# Side-chain changes in a nanobody against a bacterial toxin

The target is a bacterial toxin: MPPPKIYNWNADKNQLLLKERGISFERIVFEISLGNELDVVLHPNQEKYPGQMISMVEVDGYICAVPFVETDSEIFLKTIIPSRKATKTYRSKS

The starting nanobody, numbered sequentially along the chain: QVQLQESGGGLVQAGGSLRLSCAASGRTFTILKMGWFRKAPGKEREFVAAIAWSRGDTYYADSVKGRFAFSRDNAKNTVYLQMNSLKPEDTAVYYCVAEVMFIDDDERVDIYDYWGQGTQVTVSS

Co-folded model of the target and the binder:
Amino acid sequence: MPPPKIYNWNADKNQLLLKERGISFERIVFEISLGNELDVVLHPNQEKYPGQMISMVEVDGYICAVPFVETDSEIFLKTIIPSRKATKTYRSKS
Amino acid sequence: QVQLQESGGGLVQAGGSLRLSCAASGRTFTILKMGWFRKAPGKEREFVAAIAWSRGDTYYADSVKGRFAFSRDNAKNTVYLQMNSLKPEDTAVYYCVAEVMFIDDDERVDIYDYWGQGTQVTVSS
């Protein structure tokens, strides 16, 4: 296992996501630690968000798109976008 | 909002080779998967080869394994299908297909499939 970088995020955003979407960055980090990061892709808008990536994380059978920025020491999580379309795309056979 | 441009089809003798290209263009998209299907007269559309873009995993139909090789140029959003040891049974229209992601203000993820117009490959005996 490679040594992990530190995960960080905006605390007010985390509270908002939990309140409005029922999911927190702590839950995302937990699911990544269990091997539920299914893909990491470039953010589509590299002009506006240069270097930003998106982690596709499975949570309770659902896929969340998680935009993030990575430095040498830190992975900074920006938001959590639960997505039915991403769930359909990454659906595994059961 | 995404266009796929295929090229490289043509007429070739059995045992010969062709290289297909497909370039994806447009604004503010990310490729998730890209690949090739083919359609021969009197047959159903058949999967040929694909790549999971970010992870790099490639997949081939059994009928083309060992003869066709998939490659890509990430900087150009382009895939290539090197087709070697071609047989008359490989004659078909080859379609490039891409599964593409868009994000709307970090609120909604949209994912669509785009198809190219197709390029004819004809293998004579």

All structures here are predicted, and every verdict on binding is computed from their interfaces rather than measured.

1. Leu32Tyr + Met101Ile + Ile111Ala + Tyr112Pro is predicted to weaken binding greatly against the starting nanobody, which remains the reference, the best design so far. In the reference, Leu32 of CDR1 rests on target Val41, while in CDR3 Met101 meets target Pro44 and Ile111 lies along the target helix at Lys85, Ala86 and Thr89. The variant has no reliable placement. Alanine offers little hydrophobic surface and proline constrains the backbone, but neither can be singled out.

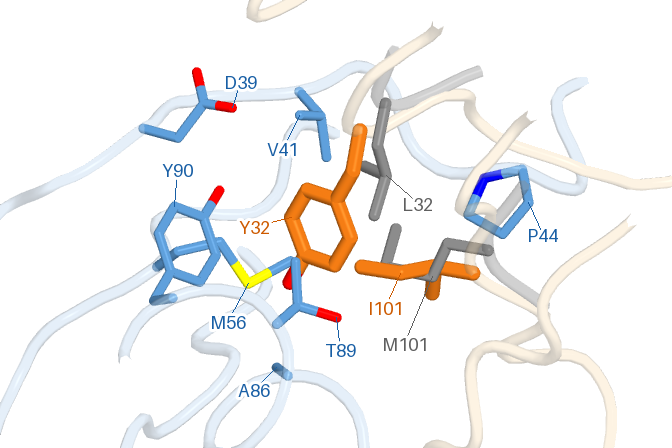
Leu32Tyr and Met101Ile near target Val41, Pro44 and Tyr90, with old side chains gray, new ones orange and target residues blue. These views use one predicted model apiece and draw its polar contacts as dashes; only those that persist from model to model count as bonds in the text.

2. With Val109Ile, computed binding goes up, and this variant becomes the reference. The CDR3 valine touches target Ile81; isoleucine keeps that contact and also reaches target Ser83. Its extra carbon probably fills the space against this loop better. Neighbors adjust too: binder Glu107 gains a salt bridge to target Lys13 and a hydrogen bond to Thr79, and binder Met101 reaches target Met56, although binder Asp106 loses its hydrogen bond to target His43.

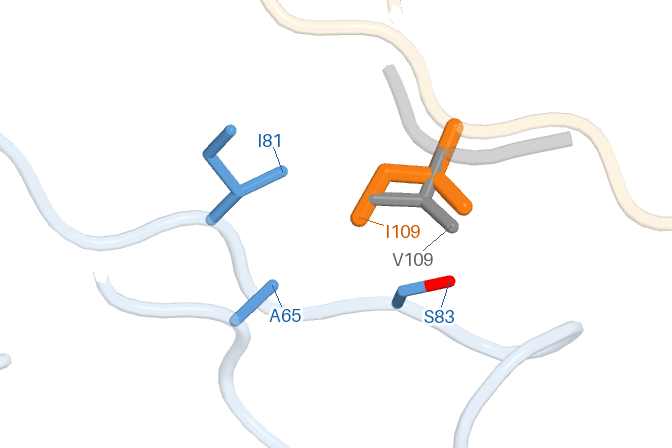
Val109Ile beside target Ala65, Ile81 and Ser83.

3. Lys33Ile + Met101Leu + Ile103Met + Glu107Asp is strongly disfavored by the calculation and is dropped. Methionine at CDR3 position 103 spreads beyond target Pro44 and Ile54 to His43, Pro67 and Ile81, and binder Ile33 settles against target Lys93. However, binder Leu101 misses target Met56, and the shorter Asp107 gives up the salt bridges to target Lys13 and Arg21 and the hydrogen bond to Thr79. Keeping a charge may be of little use if it cannot reach its partners.

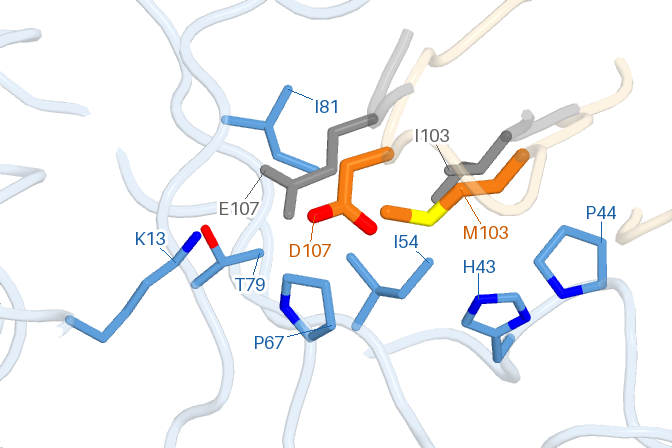
Ile103Met and Glu107Asp among target Lys13, His43, Pro44, Ile54, Thr79 and Ile81.

4. Glu99Leu + Glu107Pro ranks far worse, leaving the reference in place. Both changes remove CDR3 acids that pair with basic residues on target helices: Glu99 with Lys93, and Glu107 with Lys13 and Arg21. Neither replacement can form a salt bridge, and proline may also distort the loop. The prediction finds no dependable binding arrangement.

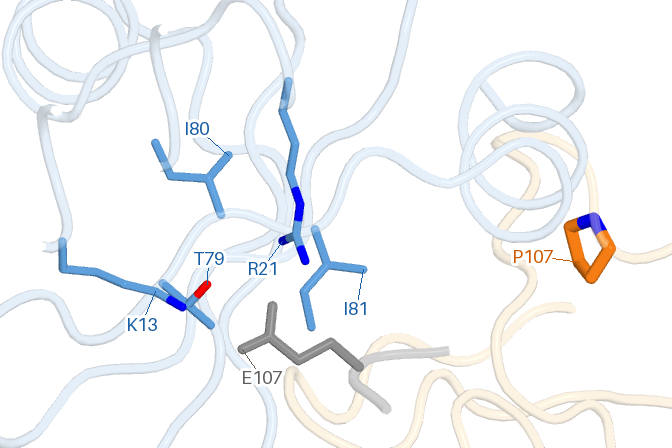
Glu107Pro laid onto the earlier design's pose, near target Lys13, Arg21 and Thr79.

5. Phe29Met + Ser54Arg is predicted to diminish binding and is not kept. In CDR2, Ser54 hydrogen-bonds to the backbone of Val40 in a target strand; arginine instead leans on target Val40 and Val41. A long, charged side chain may fit poorly there. Binder residue 29 only grazes target Pro44 before and after, though its replacement could still affect the shape of CDR1.

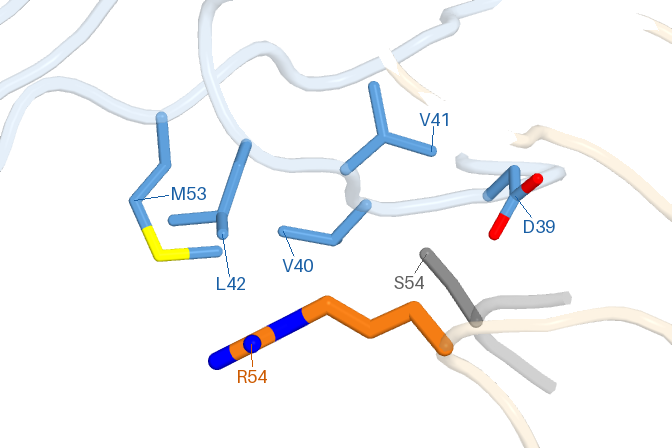
Ser54Arg next to target Asp39, Val40 and Val41.

6. Computed binding goes down with Asp110Trp + Ile111Leu, so the reference stands. Leucine preserves the CDR3 contacts with target Lys85 and Ala86. Tryptophan, however, trades the salt bridge between binder Asp110 and target Lys85 for a glancing touch. The lost charge pair is a plausible cause, although binder Met101 also leaves target Met56.

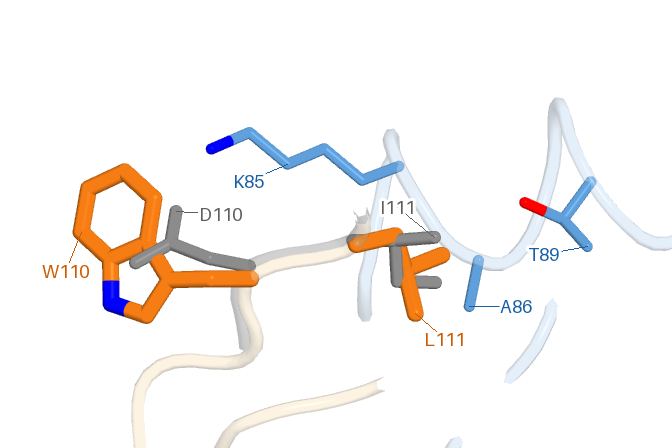
Ile111Leu and Asp110Trp beside target Lys85, Ala86 and Thr89.

7. Thr30Met + Ile111Val is predicted to weaken binding sharply and is discarded. Thr30 of CDR1 does two jobs, nestling against target Val41 and Pro44 while hydrogen-bonding to the backbone of Leu42. Methionine lacks the hydroxyl, and valine at binder position 111 offers less surface to target Lys85 and Ala86. With the resulting placement uncertain, the two effects cannot be separated.

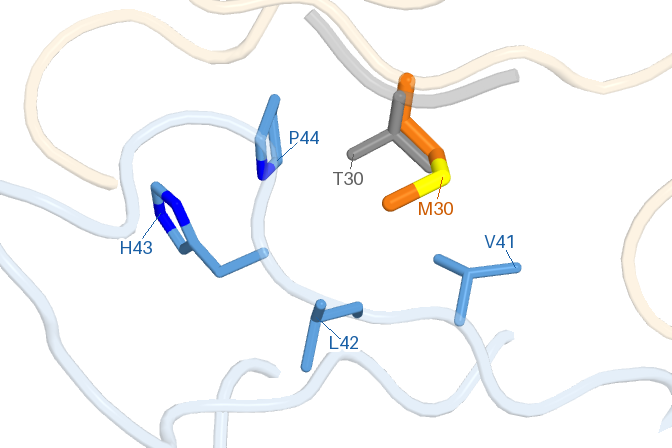
Thr30Met near target Val41, Leu42 and Pro44.

8. The calculation heavily disfavors Thr30Ile + Ser54Phe + Tyr59Ile + Ile109Met, and the reference is retained. Binder positions 30 and 54 lose their hydrogen bonds to the target backbone, and the nanobody shifts. Its Ile30 now touches target Pro44 and Met56, Phe54 covers target Leu38, Asp39, Val41 and Met56, and Met109 swaps target Ser83 for Pro82. Binder Met101 loses its hold on target Pro44 and Met56. The added hydrophobic bulk apparently fails to make up for the original fit.

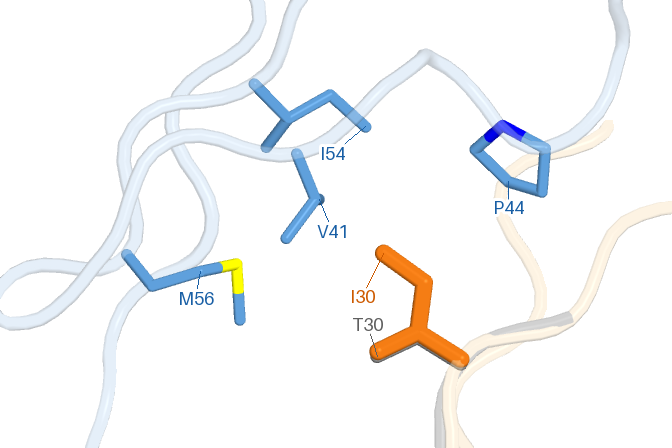
Thr30Ile near target Val41, Pro44 and Met56, with the old binder laid onto the new pose.

9. Ser54Ala leaves computed binding essentially unchanged and is not adopted. The hydrogen bond to the backbone of target Val40 disappears, and the alanine methyl sits against target Val41. That bond therefore looks dispensable. If position 54 contributes to the poorer results with arginine and phenylalanine, their size is the likelier reason.

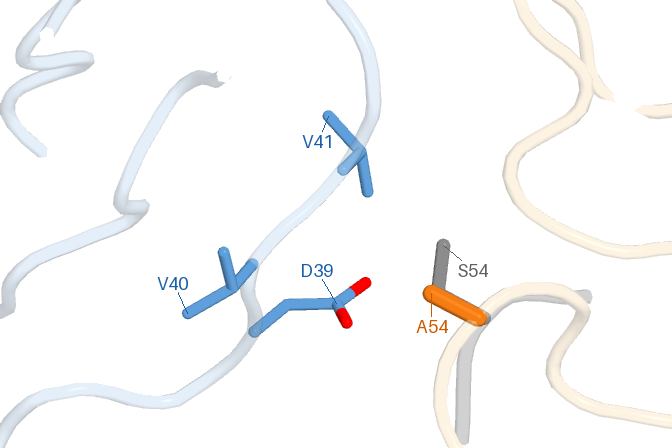
Ser54Ala beside target Asp39, Val40 and Val41.

10. Thr30Asn + Ile109Thr ranks much worse than the reference, which stays. Asparagine can hydrogen-bond but lacks threonine's methyl for the patch at target Val41 and Pro44. Threonine at binder position 109 puts a smaller, polar group where isoleucine meets target Ile81. Both changes plausibly weaken hydrophobic contact, though the model gives no trustworthy complex to inspect.

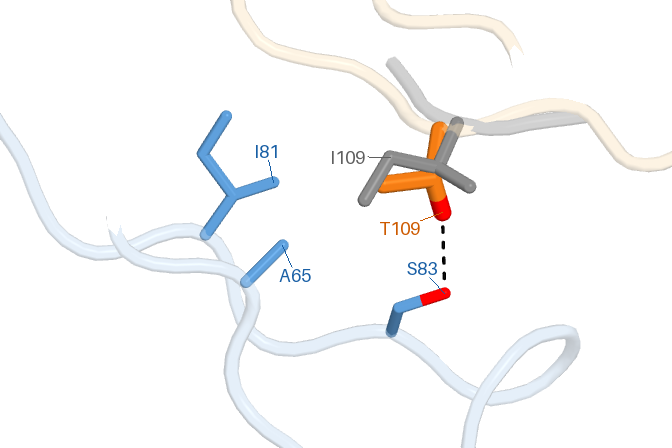
Ile109Thr near target Ala65, Ile81 and Ser83.

11. Thr28Trp + Arg55Tyr + Glu99Ser + Ile111Leu sends computed binding steeply down and is set aside. The changes remove a positive CDR2 charge beside target Asp39 and the acid paired with target Lys93, while adding a large CDR1 ring near target Pro44 and Asn45. No convincing placement emerges. Leucine at binder position 111 keeps its helix contacts in variant 6, so that change is a less obvious suspect.

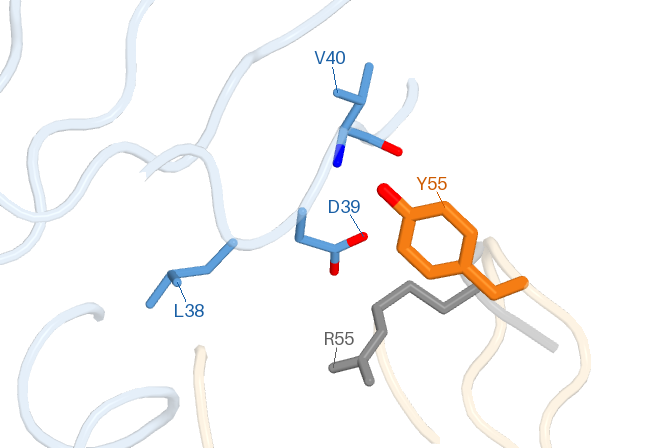
Arg55Tyr laid onto the earlier design's pose, near target Leu38, Asp39 and Val40.

12. Thr28Leu + Tyr112Lys is predicted to boost binding and becomes the reference, with Ile109 carried along. In CDR1, Thr28 only brushes target Pro44 and Asn45, whereas the longer leucine rests against Asn45. In CDR3, Tyr112 skims target Lys85, and lysine makes no lasting contact. Better coverage of the target loop may explain the gain, despite binder Met101 losing target Met56, but neither change is tested alone.

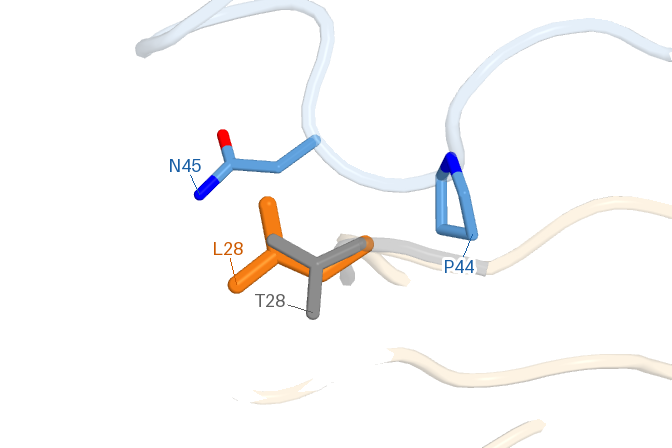
Thr28Leu beside target Pro44 and Asn45.

13. Tyr59Arg ranks about level with the reference and does not replace it. The CDR2 tyrosine has no steady partner, while arginine reaches the target's last residue, Ser94, and hydrogen-bonds to its backbone. Chain ends are often mobile, which may be why this new contact brings no clear predicted benefit.

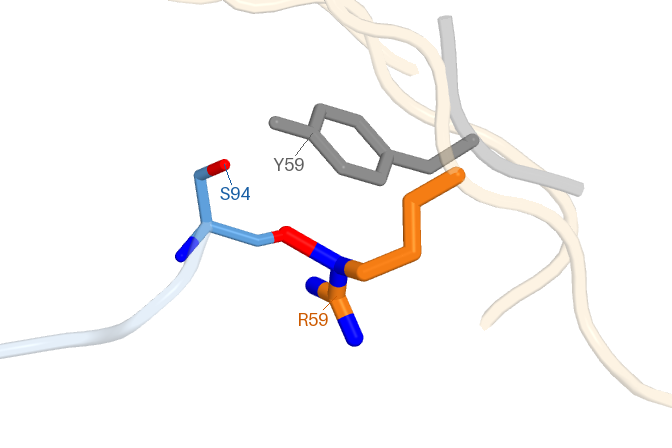
Tyr59Arg next to target Ser94.

14. Ser54Ala, now made in the newer reference, again makes no real difference to computed binding and is left out. Alanine gives up the bond to the backbone of target Val40 and sits only loosely near target Asp39, Val40 and Val41. Either small residue seems acceptable against this strand.

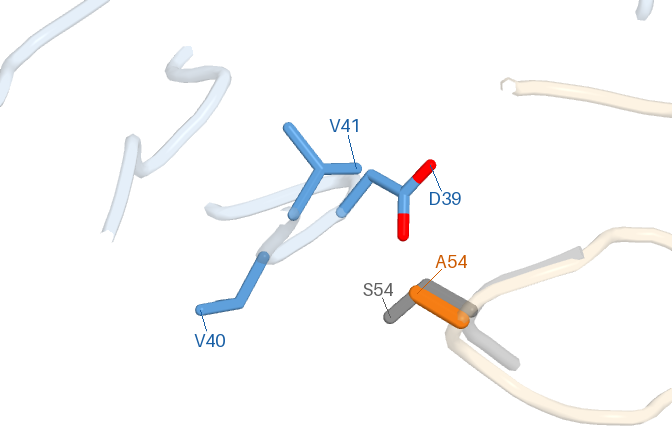
Ser54Ala near target Asp39, Val40 and Val41.

15. Phe29Ile + Leu32Ile + Glu99Asp + Glu107Asp is disfavored by the calculation, so the reference holds. The CDR1 positions make only faint contacts before and after, and shortening binder residue 99 loosens its contact with target Thr89. As in variant 3, Asp107 keeps target Ile81 but loses the links to Lys13, Arg21 and Thr79. The repetition suggests that glutamate's extra methylene matters.

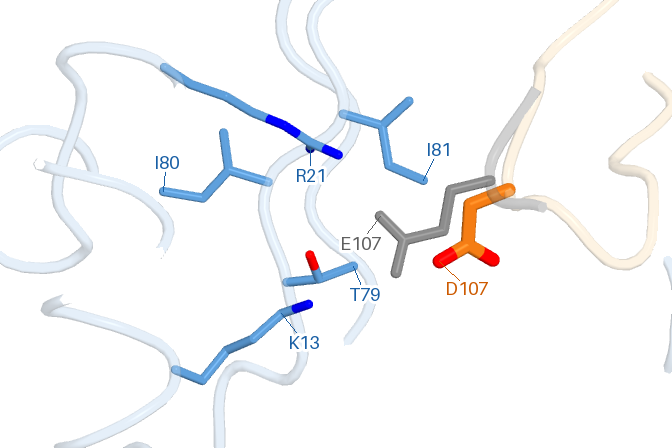
Glu107Asp among target Lys13, Arg21, Thr79 and Ile81.

16. For Phe29Val + Ile103Leu + Glu107Met + Asp110Gln, computed binding goes down, and nothing is carried forward. Binder Met107 has no stable partner, Gln110 cannot keep the salt bridge to target Lys85, and Leu103 only skims target His43 and Pro44. Binder Glu99 regains its salt bridge to target Lys93, but that apparently does not offset neutralizing the other two acids.

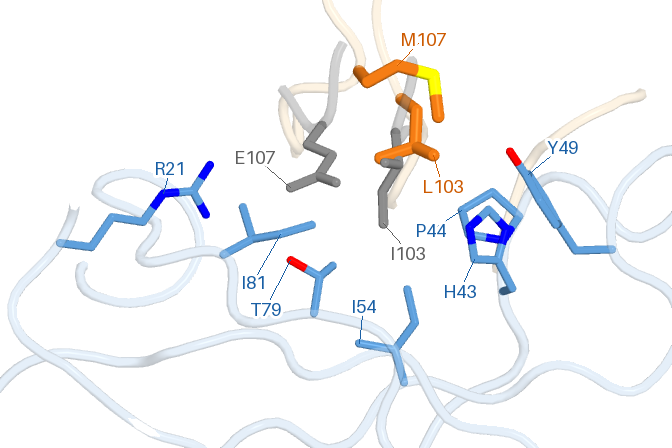
Glu107Met and Ile103Leu near target Arg21, His43, Pro44, Thr79 and Ile81.

17. Arg27His + Phe29Leu is predicted to diminish binding severely, and the reference is unchanged. Histidine, shorter and mostly uncharged, loses the salt bridge that binder Arg27 makes with target Glu47. Binder residue 29 loses its faint touch on target Pro44, and the neighboring Leu28 comes off target Asn45. This stretch of CDR1 seems to disengage, perhaps through the lost charge, perhaps because Phe29 supports the loop.

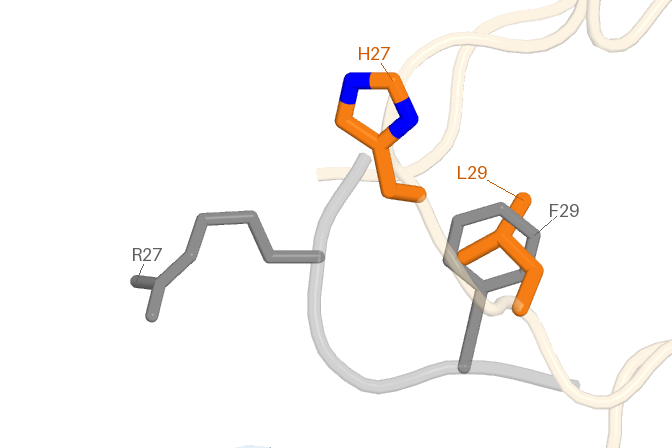
Arg27His and Phe29Leu, with the old binder laid onto the new pose and no target residue close enough to be drawn.

18. Leu28Pro + Phe29Trp + Phe102Pro + Glu107Ser ranks far below the reference and is dropped. Prolines enter both CDR1 and CDR3, replacing side chains near target Asn45 and Pro44, while serine cannot form the salt bridges to target Lys13 and Arg21. Altered loop shapes and lost charge pairing could both contribute, but the predicted arrangement is too uncertain to tell.

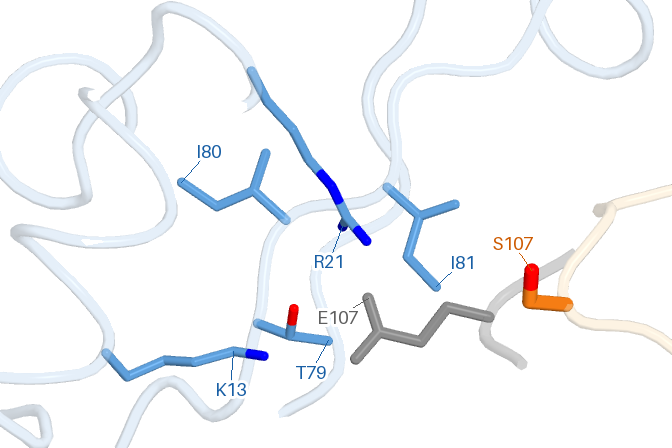
Glu107Ser laid onto the earlier design's pose, near target Lys13, Arg21 and Thr79.

19. Lys33Asp + Tyr59Arg + Glu99Thr + Ile103Leu is predicted to strengthen binding and becomes the reference. Binder Leu103 keeps target Pro44 and exchanges Ile54 for His43 and Ile81, while binder Asp105 gains a hydrogen bond to target Tyr49. Asp33 removes a positive binder charge near target Lys93 but finds no steady partner, and Arg59 brings another close to that lysine. Binder Thr99 just grazes target Thr89. The CDR3 fit may be responsible, but Leu103 also appears in the disfavored variant 16, so the contacts explain this gain only partly.

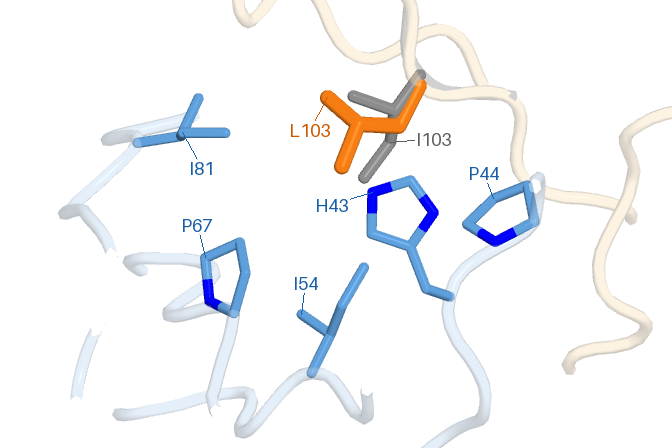
Ile103Leu among target His43, Pro44, Ile54, Pro67 and Ile81.

Variant 19 is the best design overall, with a confidently modelled interface and far better computed binding than the start. It carries Thr28Leu + Lys33Asp + Tyr59Arg + Glu99Thr + Ile103Leu + Val109Ile + Tyr112Lys.

Its sequence is: QVQLQESGGGLVQAGGSLRLSCAASGRLFTILDMGWFRKAPGKEREFVAAIAWSRGDTRYADSVKGRFAFSRDNAKNTVYLQMNSLKPEDTAVYYCVATVMFLDDDERIDIKDYWGQGTQVTVSS

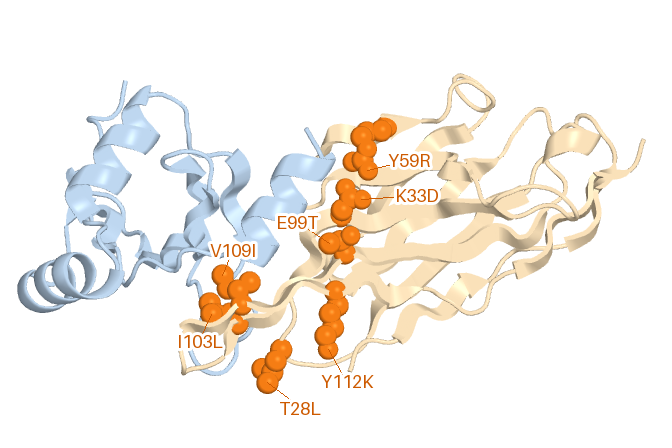
The final complex, with the target pale blue, the binder pale orange and side chains that differ from the start as orange spheres.

For this target, the predictions favor hydrophobic side chains of moderate size against its loops: binder Leu28 at target Asn45, Met101 at Pro44, Leu103 at His43, Pro44 and Ile81, and Ile109 at Ile81. Only the gain from Ile109 is isolated by a single change. Binder Ile111 similarly covers the target helix at Lys85 and Ala86.

Around these, the predictions favor complementary charges with enough reach. Binder Glu107 pairs with target Lys13 and Arg21, Asp110 with Lys85, Asp105 with Lys48, and Arg55 with Asp39. Along the target strand, they favor threonine at binder position 30, for both its methyl and its hydroxyl, and a small serine or alanine at 54.

Variants that shorten or neutralize binder Glu107, replace Thr30, Asp110, Arg27 or Phe29, put bulk at 54, shrink 111 or introduce CDR prolines all rank worse. Each includes other changes, so these are patterns to avoid rather than individually established penalties.